# A nanobody against ATP synthase subunit epsilon

The target is F0F1 ATP synthase subunit epsilon from Aeriscardovia sp.

Target sequence: MAAKTFDVTVASREKPLWQGKASQVQVPALGGGLAFLPGHASSFVLLSKGDLKINGEKDLAFSIEGGFASFEKNQMVIAVDSGEEEELKPKKA

Starting nanobody, numbered sequentially along the chain: QVQLVESGGGLVQAEGSLRLSCLVSGDISLLLLMGWYRQAPGKQREFVARILFDYFTNYADSVRGRFTISKDNSKKTLYLQMGSLQPEDTAVYYCRLISRLGYWGQGTQVTVSS

In silico complex, binder last:
């Protein structure tokens, strides 16, 4: 059966930030926010400053200063100029 | 005007080693995500290895432990060190710069005989 997840790598120039599987990744693309789901077409996008959000077995977010994302054959690489993991979900309260 | 040129391929016996090189030329300043792919006769091109920045590597399961990708930014050269080569590794090997425009080399033949 087709997978409900895809592989994701998040790294800065200095260090890896996270690697795992996701069901959705939202990126602050320069043309506007963009979501990637399993089976998304091959894409290369540039990223602005903003929030990178990852949903899957766990939900994660990163505050990033820009970079790029490459998605190909259910594998996603997100390279950021800098970024820090955020505490999630204050809006749910 | 960006060009990728592979070299280092050839004929080698099983269990042998080869080192592939990929020289990037043209007007490009950043080589942030690069990789190697291969295509055996009658098969689709497949991923072999990639490197993000200068440190973050990923390998296909079939080559993990035997191949090492590396890059020298001062020489604009991507490398693939191939060890413990087997006949199944026979293919044309392609260098790729993964970017918005995307660039491929013309390939270098690697043939592993038993």
């Amino acid at each position: 059966m087709a997978a409900k997840t895809f592989d994701v790598t998040v790294a800065s120039r200095e260090k890896p930030l996270w690697q795992g599987k996701a069901s959705q990744v939202q990126v602050p693309a320069l043309g506007g926010g963009l979501a990637f789901l399993p089976g998304h077409a091959s894409s290369f996008v540039l990223l602005s400053k903003g929030d990178l959000k990852i949903n899957g077995e766990k939900d994660l977010a990163f505050s990033i200063e820009g970079g790029f994302a490459s998605f190909e054959k259910n594998q996603m690489v997100i390279a950021v100029d800098s970024g820090e993991e955020e505490e999630l979900k204050p809006k749910k309260a | 005007q960006v060009q990728l040129v592979e070299s280092g391929g050839g004929l080698v016996q099983a269990e042998g080693s080869l080192r592939l090189s990929c020289l990037v030329s043209g007007d490009i300043s950043l080589l942030l995500l690069m990789g190697w792919y291969r295509q055996a006769p009658g098969k689709q091109r497949e991923f072999v290895a990639r490197i993000l920045f200068d440190y973050f590597t990923n390998y296909a399961d079939s080559v993990r432990g035997r191949f090492t990708i590396s890059k020298d930014n001062s020489k604009k050269t991507l490398y693939l060190q191939m060890g413990s080569l087997q006949p199944e590794d026979t293919a044309v090997y392609y260098c790729r710069l993964i970017s918005r425009l995307g660039y491929w080399g013309q390939g270098t033949q690697v043939t592993v005989s038993s």

Every structure and outcome here is a model's prediction, not a laboratory measurement.

## The contacts around target Val77

The first mutant of the nanobody is Leu52→Phe + Ser99→Lys. Leu52 rests against the target's Val77 and Ala79, while Ser99 grazes its Phe44. Predicted affinity decreases sharply, and the model cannot place the binder reliably. A ring may crowd position 52, though the lysine could equally be responsible.

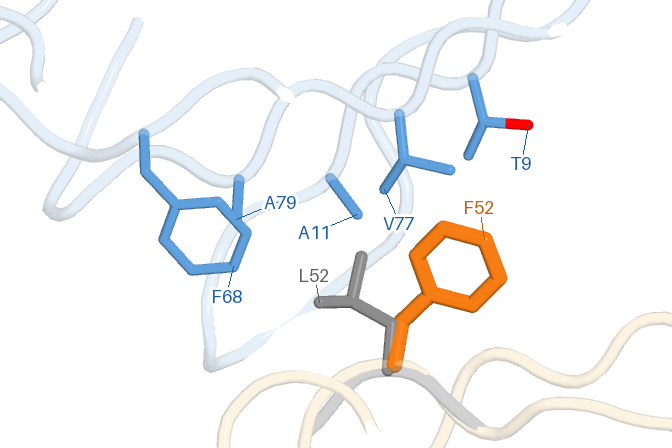
Leu52→Phe, overlaid on the earlier pose near target Val77 and Ala79, with the old side chain gray, the new one orange and target residues blue. Dashes in these pictures mark polar contacts in a single prediction; only those that persist from model to model count as bonds in the text.

Leu33→Ala + Ile98→Gln changes a leucine lying against target Phe68 and Val77 and an isoleucine against Phe44. The mutant underperforms badly in silico. Ala33 reaches only Phe68, Gln98 trades Phe44 for hydrogen bonds to target Ser70 and Glu72, and binder Leu52 loses Ala79. The polar bonds apparently cannot repay the lost hydrophobic contact.

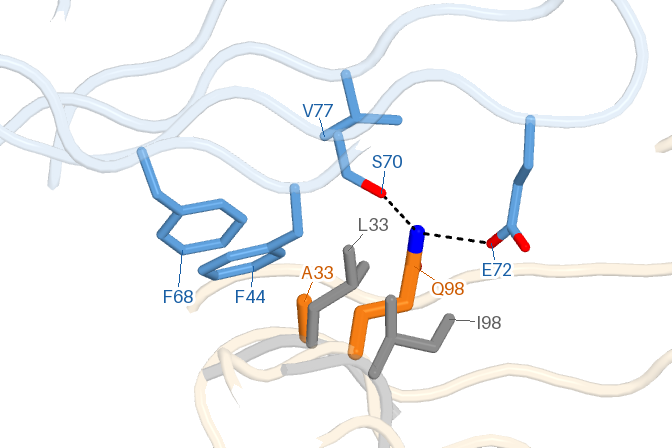
Leu33→Ala + Ile98→Gln beside target Phe44, Phe68, Ser70, Glu72 and Val77.

Next comes Leu52→Ile + Tyr55→Thr + Phe56→Leu + Ser99→Val. Alongside the contacts of Leu52 and Ser99, Tyr55 hydrogen-bonds to the target backbone at Ser12 and Lys15, and Phe56 covers Thr9, Ala11, Pro16 and Gln19. The set is predicted to impair binding severely, leaving no dependable pose. Threonine may be too short to stand in for tyrosine.

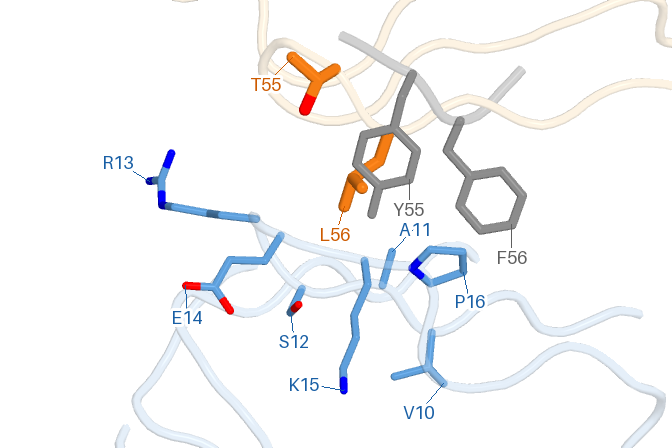
Tyr55→Thr and Phe56→Leu along the target stretch from Val10 to Pro16.

Leu33→Gln + Leu52→Ile + Ile98→Asp + Ser99→Asn alters binder residues facing target Phe68, Val77, Ala79 and Phe44. Predicted affinity falls steeply, and the docking becomes uncertain. Polar groups at 33 and 98 probably suit this nonpolar surface poorly, since burying them means stripping away water.

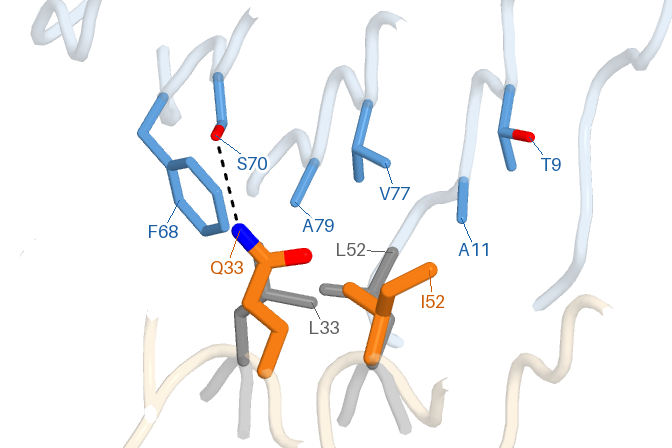
Leu33→Gln and Leu52→Ile near target Phe68, Val77 and Ala79.

In Leu32→Ile + Arg50→Gln, the original leucine contacts target Phe68, and the arginine hydrogen-bonds to Gln75 and leans on Val77. This mutant outperforms the starting design in silico and becomes the best design so far. Ile32 keeps Phe68, but Gln50 only brushes Val77, and binder Leu52 and Tyr55 lose Ala79 and Glu14, respectively. The contacts do not explain the gain.

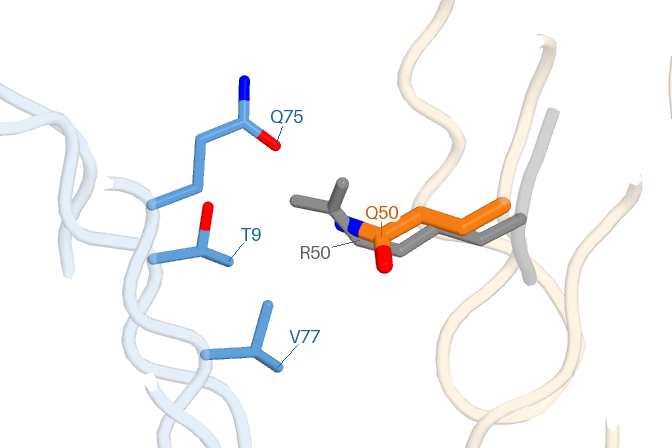
Arg50→Gln beside target Thr9, Gln75 and Val77.

## CDR2 and the target's Ala11–Pro16 turn

With Ile32 and Gln50 carried forward, the next mutant is Gln50→Phe + Tyr55→Val + Asn58→Leu + Ser99→Phe. Tyr55 bonds to the target backbone, while the other three lightly touch Val77, Gln75 and Phe44. Predicted affinity decreases greatly, and no credible complex emerges. Valine lacks tyrosine's ring and hydroxyl, one possible cause among several.

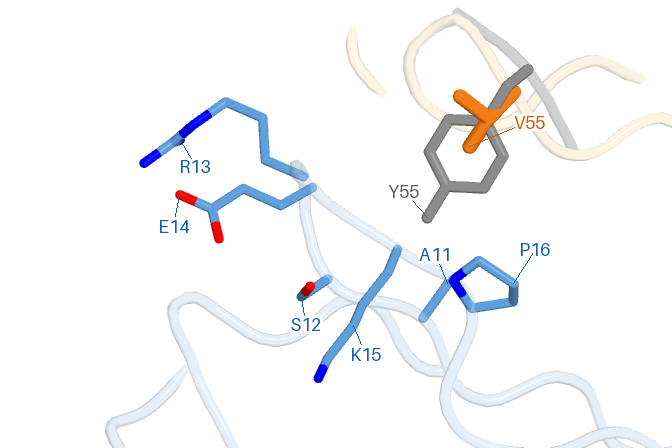
Tyr55→Val, overlaid on the earlier pose near target Ser12, Lys15 and Pro16.

Phe53→Gln + Asn58→Arg replaces a ring set against target Ala11, Ser12, Arg13 and Ala79, and an asparagine at the edge of Gln75. The pair is predicted to impair binding. Arg58 hydrogen-bonds to Gln75 and binder Leu52 and Tyr55 pick up Ala11, but Gln53 merely skims Ser12 and Arg13. The ring's broad contact likely matters more than these additions.

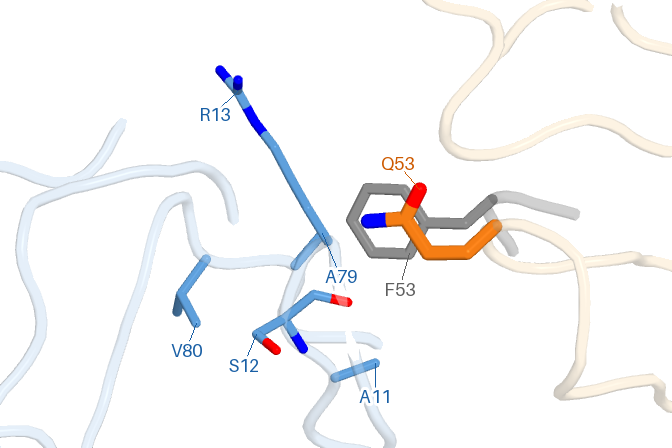
Phe53→Gln near target Ala11, Ser12, Arg13 and Ala79.

Ile32→Val + Leu52→Val + Tyr55→Leu + Arg96→Glu involves the binder's contacts with target Phe68, Val77 and the turn, plus its salt bridge to Glu72. The mutant underperforms by a wide margin in silico, and its placement is unreliable. Glu96 could repel Glu72, although the three smaller side chains may also contribute.

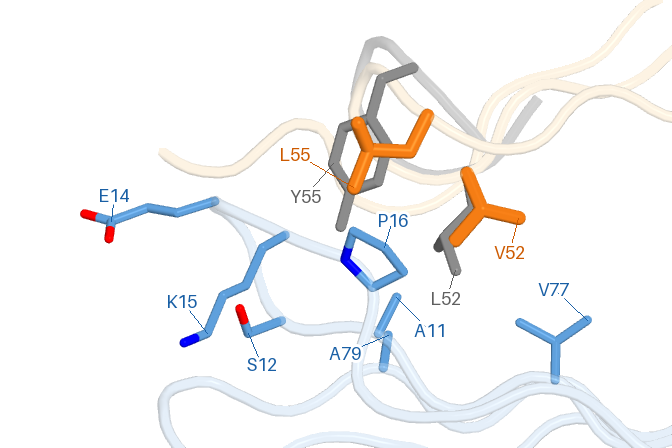
Leu52→Val and Tyr55→Leu near target Ser12, Lys15, Pro16 and Val77.

Leu33→Phe + Phe53→Thr changes the binder residue on target Phe68 and Val77 and the one spanning Ala11 to Arg13 and Ala79. Predicted affinity drops heavily, with no settled binding mode. A ring at 33 may not fit, and threonine would cover less of the turn than phenylalanine.

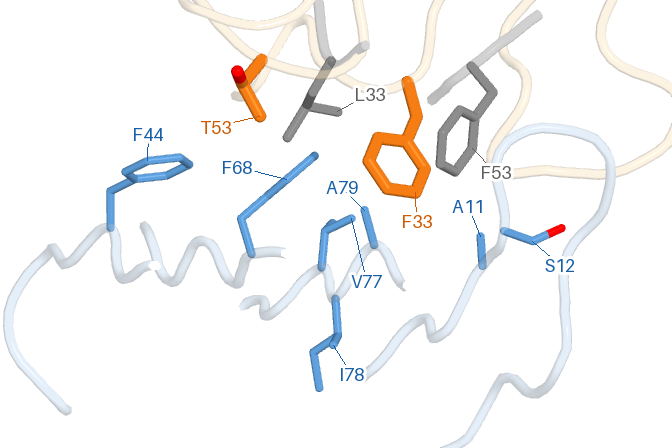
Leu33→Phe + Phe53→Thr near target Ala11, Ser12, Phe68, Val77 and Ala79.

## Target Phe68, Phe44 and Leu46

In Ile32→Met + Ser99→Pro, the isoleucine sits against target Phe68 and the serine just reaches Phe44. The combination is predicted to impair binding greatly. Pro99 meets Phe44 more fully, but Met32 leaves Phe68 for a faint contact with Arg13, and binder Arg100 loses Leu46. Giving up two hydrophobic partners probably outweighs the gain.

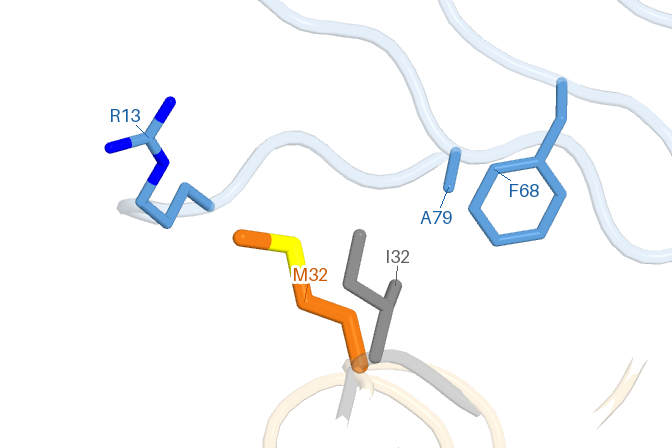
Ile32→Met near target Arg13, Phe68 and Ala79.

Ser99→Gly + Arg100→Phe alters that same serine and an arginine lying across target Phe44 and Leu46. Predicted affinity decreases. Gly99 still grazes Phe44, while Phe100 keeps Phe44 but misses Leu46. Arginine's long, flexible chain may span the two better than a rigid ring.

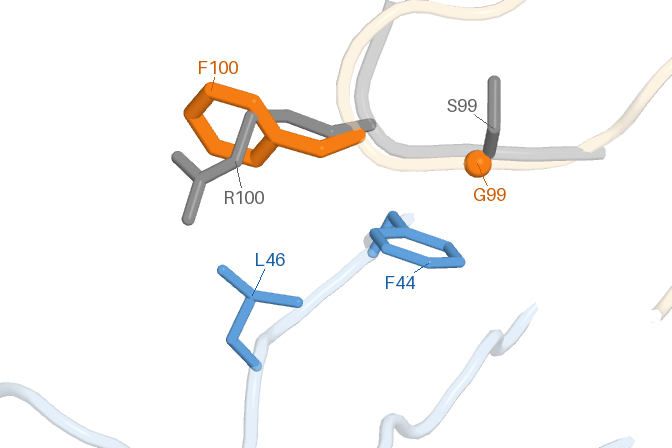
Ser99→Gly + Arg100→Phe beside target Phe44 and Leu46.

Ile32→Leu + Tyr55→Phe + Ser99→Lys + Arg100→Lys changes binder residues that meet target Phe68, the turn's backbone, Phe44 and Leu46. The mutant underperforms markedly in silico, and the model finds no convincing arrangement. Phe55 lacks the hydrogen-bonding hydroxyl, but Lys99, shared with the first mutant, is another suspect.

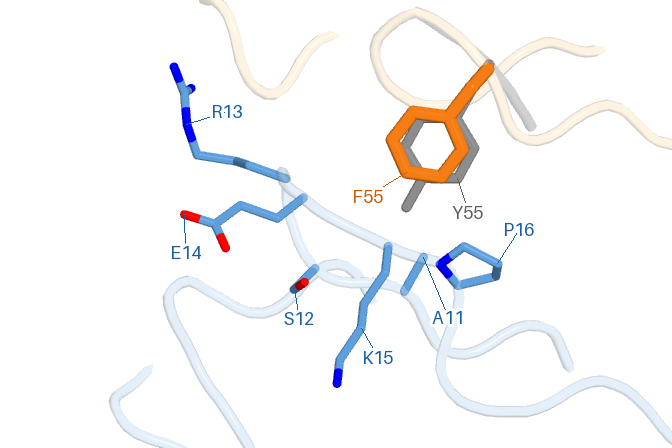
Tyr55→Phe near target Ser12, Lys15 and Pro16.

## The strands bearing target Thr9 and Val77

In Leu52→Ile + Tyr55→Gly + Asn58→Phe + Arg100→His, the original residues touch, in order, target Val77, the turn, Gln75, and Phe44 with Leu46. Predicted affinity decreases drastically, and the pose is unresolved. Removing the whole tyrosine side chain is a plausible cause, though not an isolated one.

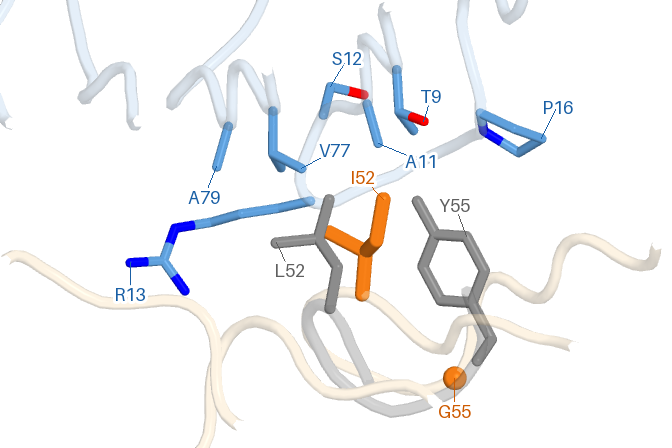
Leu52→Ile and Tyr55→Gly near target Ser12, Pro16 and Val77.

Leu52→Asp + Phe56→Tyr changes the leucine on target Val77 and the ring over Thr9, Pro16 and Gln19. A large impairment of binding is predicted, with no trustworthy pose. Burying a carboxylate against valine is likely costlier than adding the hydroxyl.

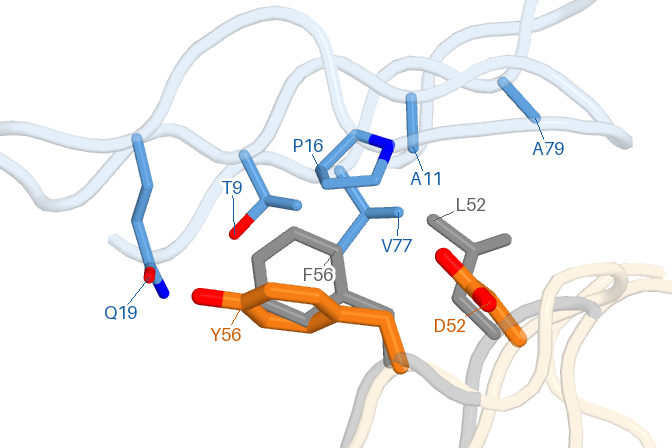
Leu52→Asp + Phe56→Tyr, overlaid on the earlier pose near target Thr9, Pro16, Gln19 and Val77.

Leu52→Ile + Phe56→Leu + Asn58→Gln + Ser99→Thr revisits those two residues, along with two that brush target Gln75 and Phe44. Predicted affinity increases, making this the best design so far. Ile52 touches target Thr9 as well as Val77, Gln58 hydrogen-bonds to Thr9, and binder Tyr55 regains Glu14; Leu56 and Thr99 make only light contacts. A closer hold on Thr9 may explain the gain, though no single mutation can be credited. Earlier mutants containing Ile52 probably suffered from their other changes.

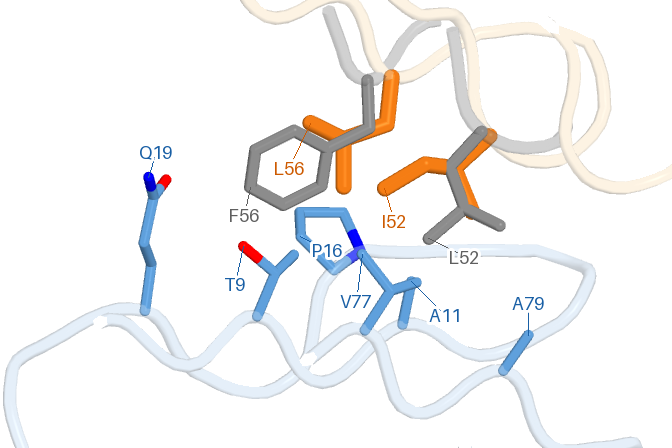
Leu52→Ile and Phe56→Leu near target Thr9, Ala11, Pro16 and Val77.

Built on this design, Gln50→Arg + Ile52→Leu + Gln58→Lys + Arg100→Pro alters the binder's contacts with target Val77, Thr9, Phe44 and Leu46. It underperforms severely in silico. Arg50 rests more fully on Val77, but Leu52 and Lys58 both let go of Thr9, the lysine only skimming Asp7 and Gln75. Pro100 also misses Leu46, so the losses plausibly add up.

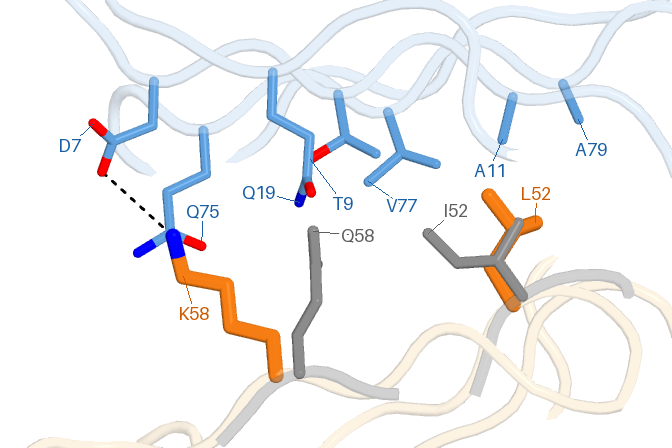
Ile52→Leu and Gln58→Lys near target Asp7, Thr9, Gln75 and Val77.

Ile52→Leu + Thr99→Tyr changes the isoleucine bridging target Thr9 and Val77 and the threonine near Phe44. Predicted affinity decreases steeply. Tyr99 lies against Phe44, but Leu52 keeps only Val77, and binder Gln58 loses its hydrogen bond to Thr9. This again suggests that Thr9 matters, although the bulky tyrosine could be what shifts the binder.

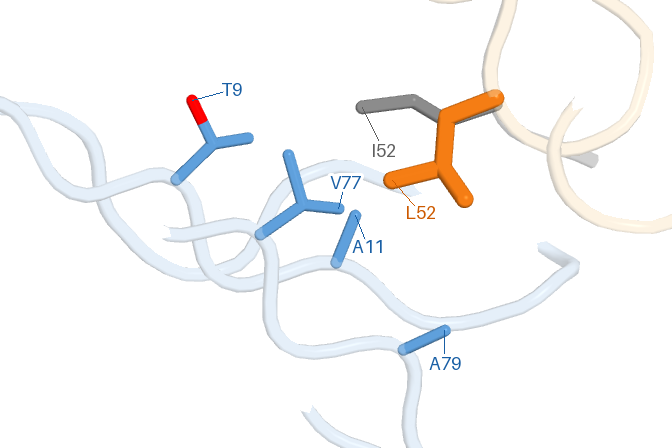
Ile52→Leu near target Thr9, Ala11, Val77 and Ala79.

## The face from target Phe44 to Val77

In Leu33→Asn + Gln50→Arg + Thr99→Asn + Arg100→Glu, the first two original residues meet target Val77, with Leu33 also on Phe68; the others meet Phe44, with Arg100 also on Leu46. The mutant is predicted to impair binding. Asn33 and Arg50 hydrogen-bond to target Ser70, Arg50 also to the Gln75 backbone, and binder Tyr37 to Glu72. Yet Asn33 loses Val77, Glu100 loses Leu46, and binder Gln58 no longer bonds to Thr9. The new polar network seems an inadequate substitute.

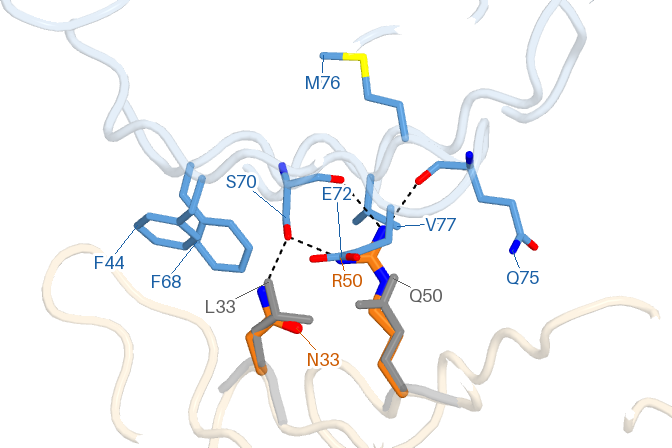
Leu33→Asn and Gln50→Arg near target Phe68, Ser70, Glu72 and Gln75, with the old binder overlaid on the new pose.

Ile52→Gly + Thr99→Arg replaces the side chain on target Thr9 and Val77 and the one grazing Phe44. Predicted affinity falls a long way, and the binder has no well-defined position. Glycine probably leaves a hollow over Val77, and arginine may be hard to accommodate at 99.

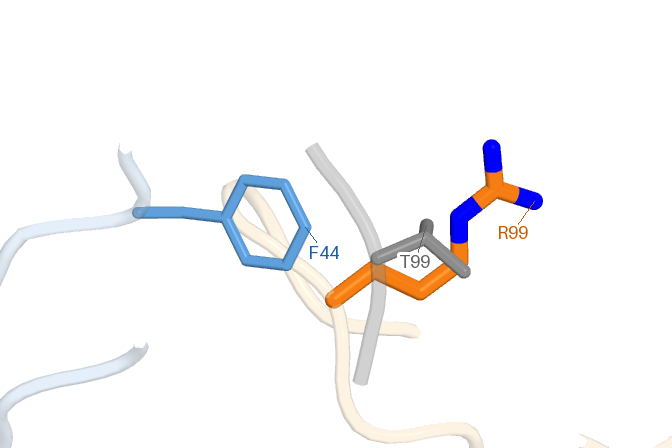
Thr99→Arg, overlaid on the earlier pose beside target Phe44.

## What the target asks of a binder

The best design overall carries Leu32→Ile + Arg50→Gln + Leu52→Ile + Phe56→Leu + Asn58→Gln + Ser99→Thr. It far outperforms the starting nanobody in silico, and its interface is modelled with confidence.

Final sequence: QVQLVESGGGLVQAEGSLRLSCLVSGDISLLILMGWYRQAPGKQREFVAQIIFDYLTQYADSVRGRFTISKDNSKKTLYLQMGSLQPEDTAVYYCRLITRLGYWGQGTQVTVSS

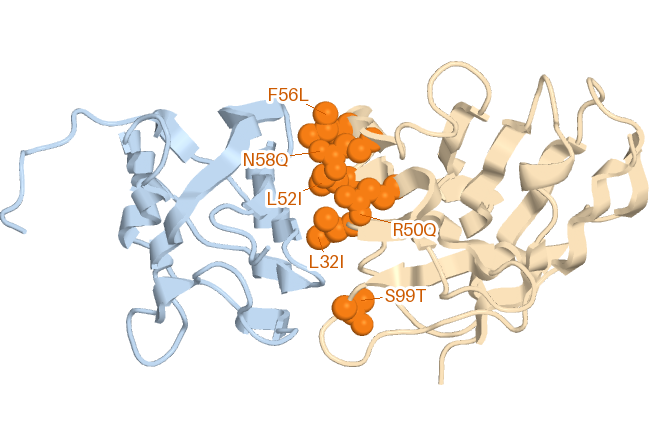
The final complex, with the target pale blue, the binder pale orange and side chains that differ from the start as orange spheres.

The predictions favor aliphatic side chains on the target's hydrophobic face: binder Ile32 and Leu33 on Phe68, Leu33 and Ile52 on Val77, and Ile98 on Phe44. The Ala11–Pro16 turn appears to suit aromatics, with binder Phe53 for broad contact and Tyr55 for backbone hydrogen bonds. Binder Gln58 supplies a hydrogen bond to target Thr9, Arg96 a salt bridge to Glu72, and Arg100 the reach to cover Phe44 and Leu46. Gln50, Leu56 and Thr99 accompany the gains while touching the target only lightly.

The predictions disfavor replacing binder Phe53, Tyr55 or Arg100, putting polar groups at 33, 52 or 98, and placing bulky residues at 99. Because every mutant combines several mutations, these preferences remain inferences. The recurring pattern is that new hydrogen bonds do not make up for lost hydrophobic contact on this target.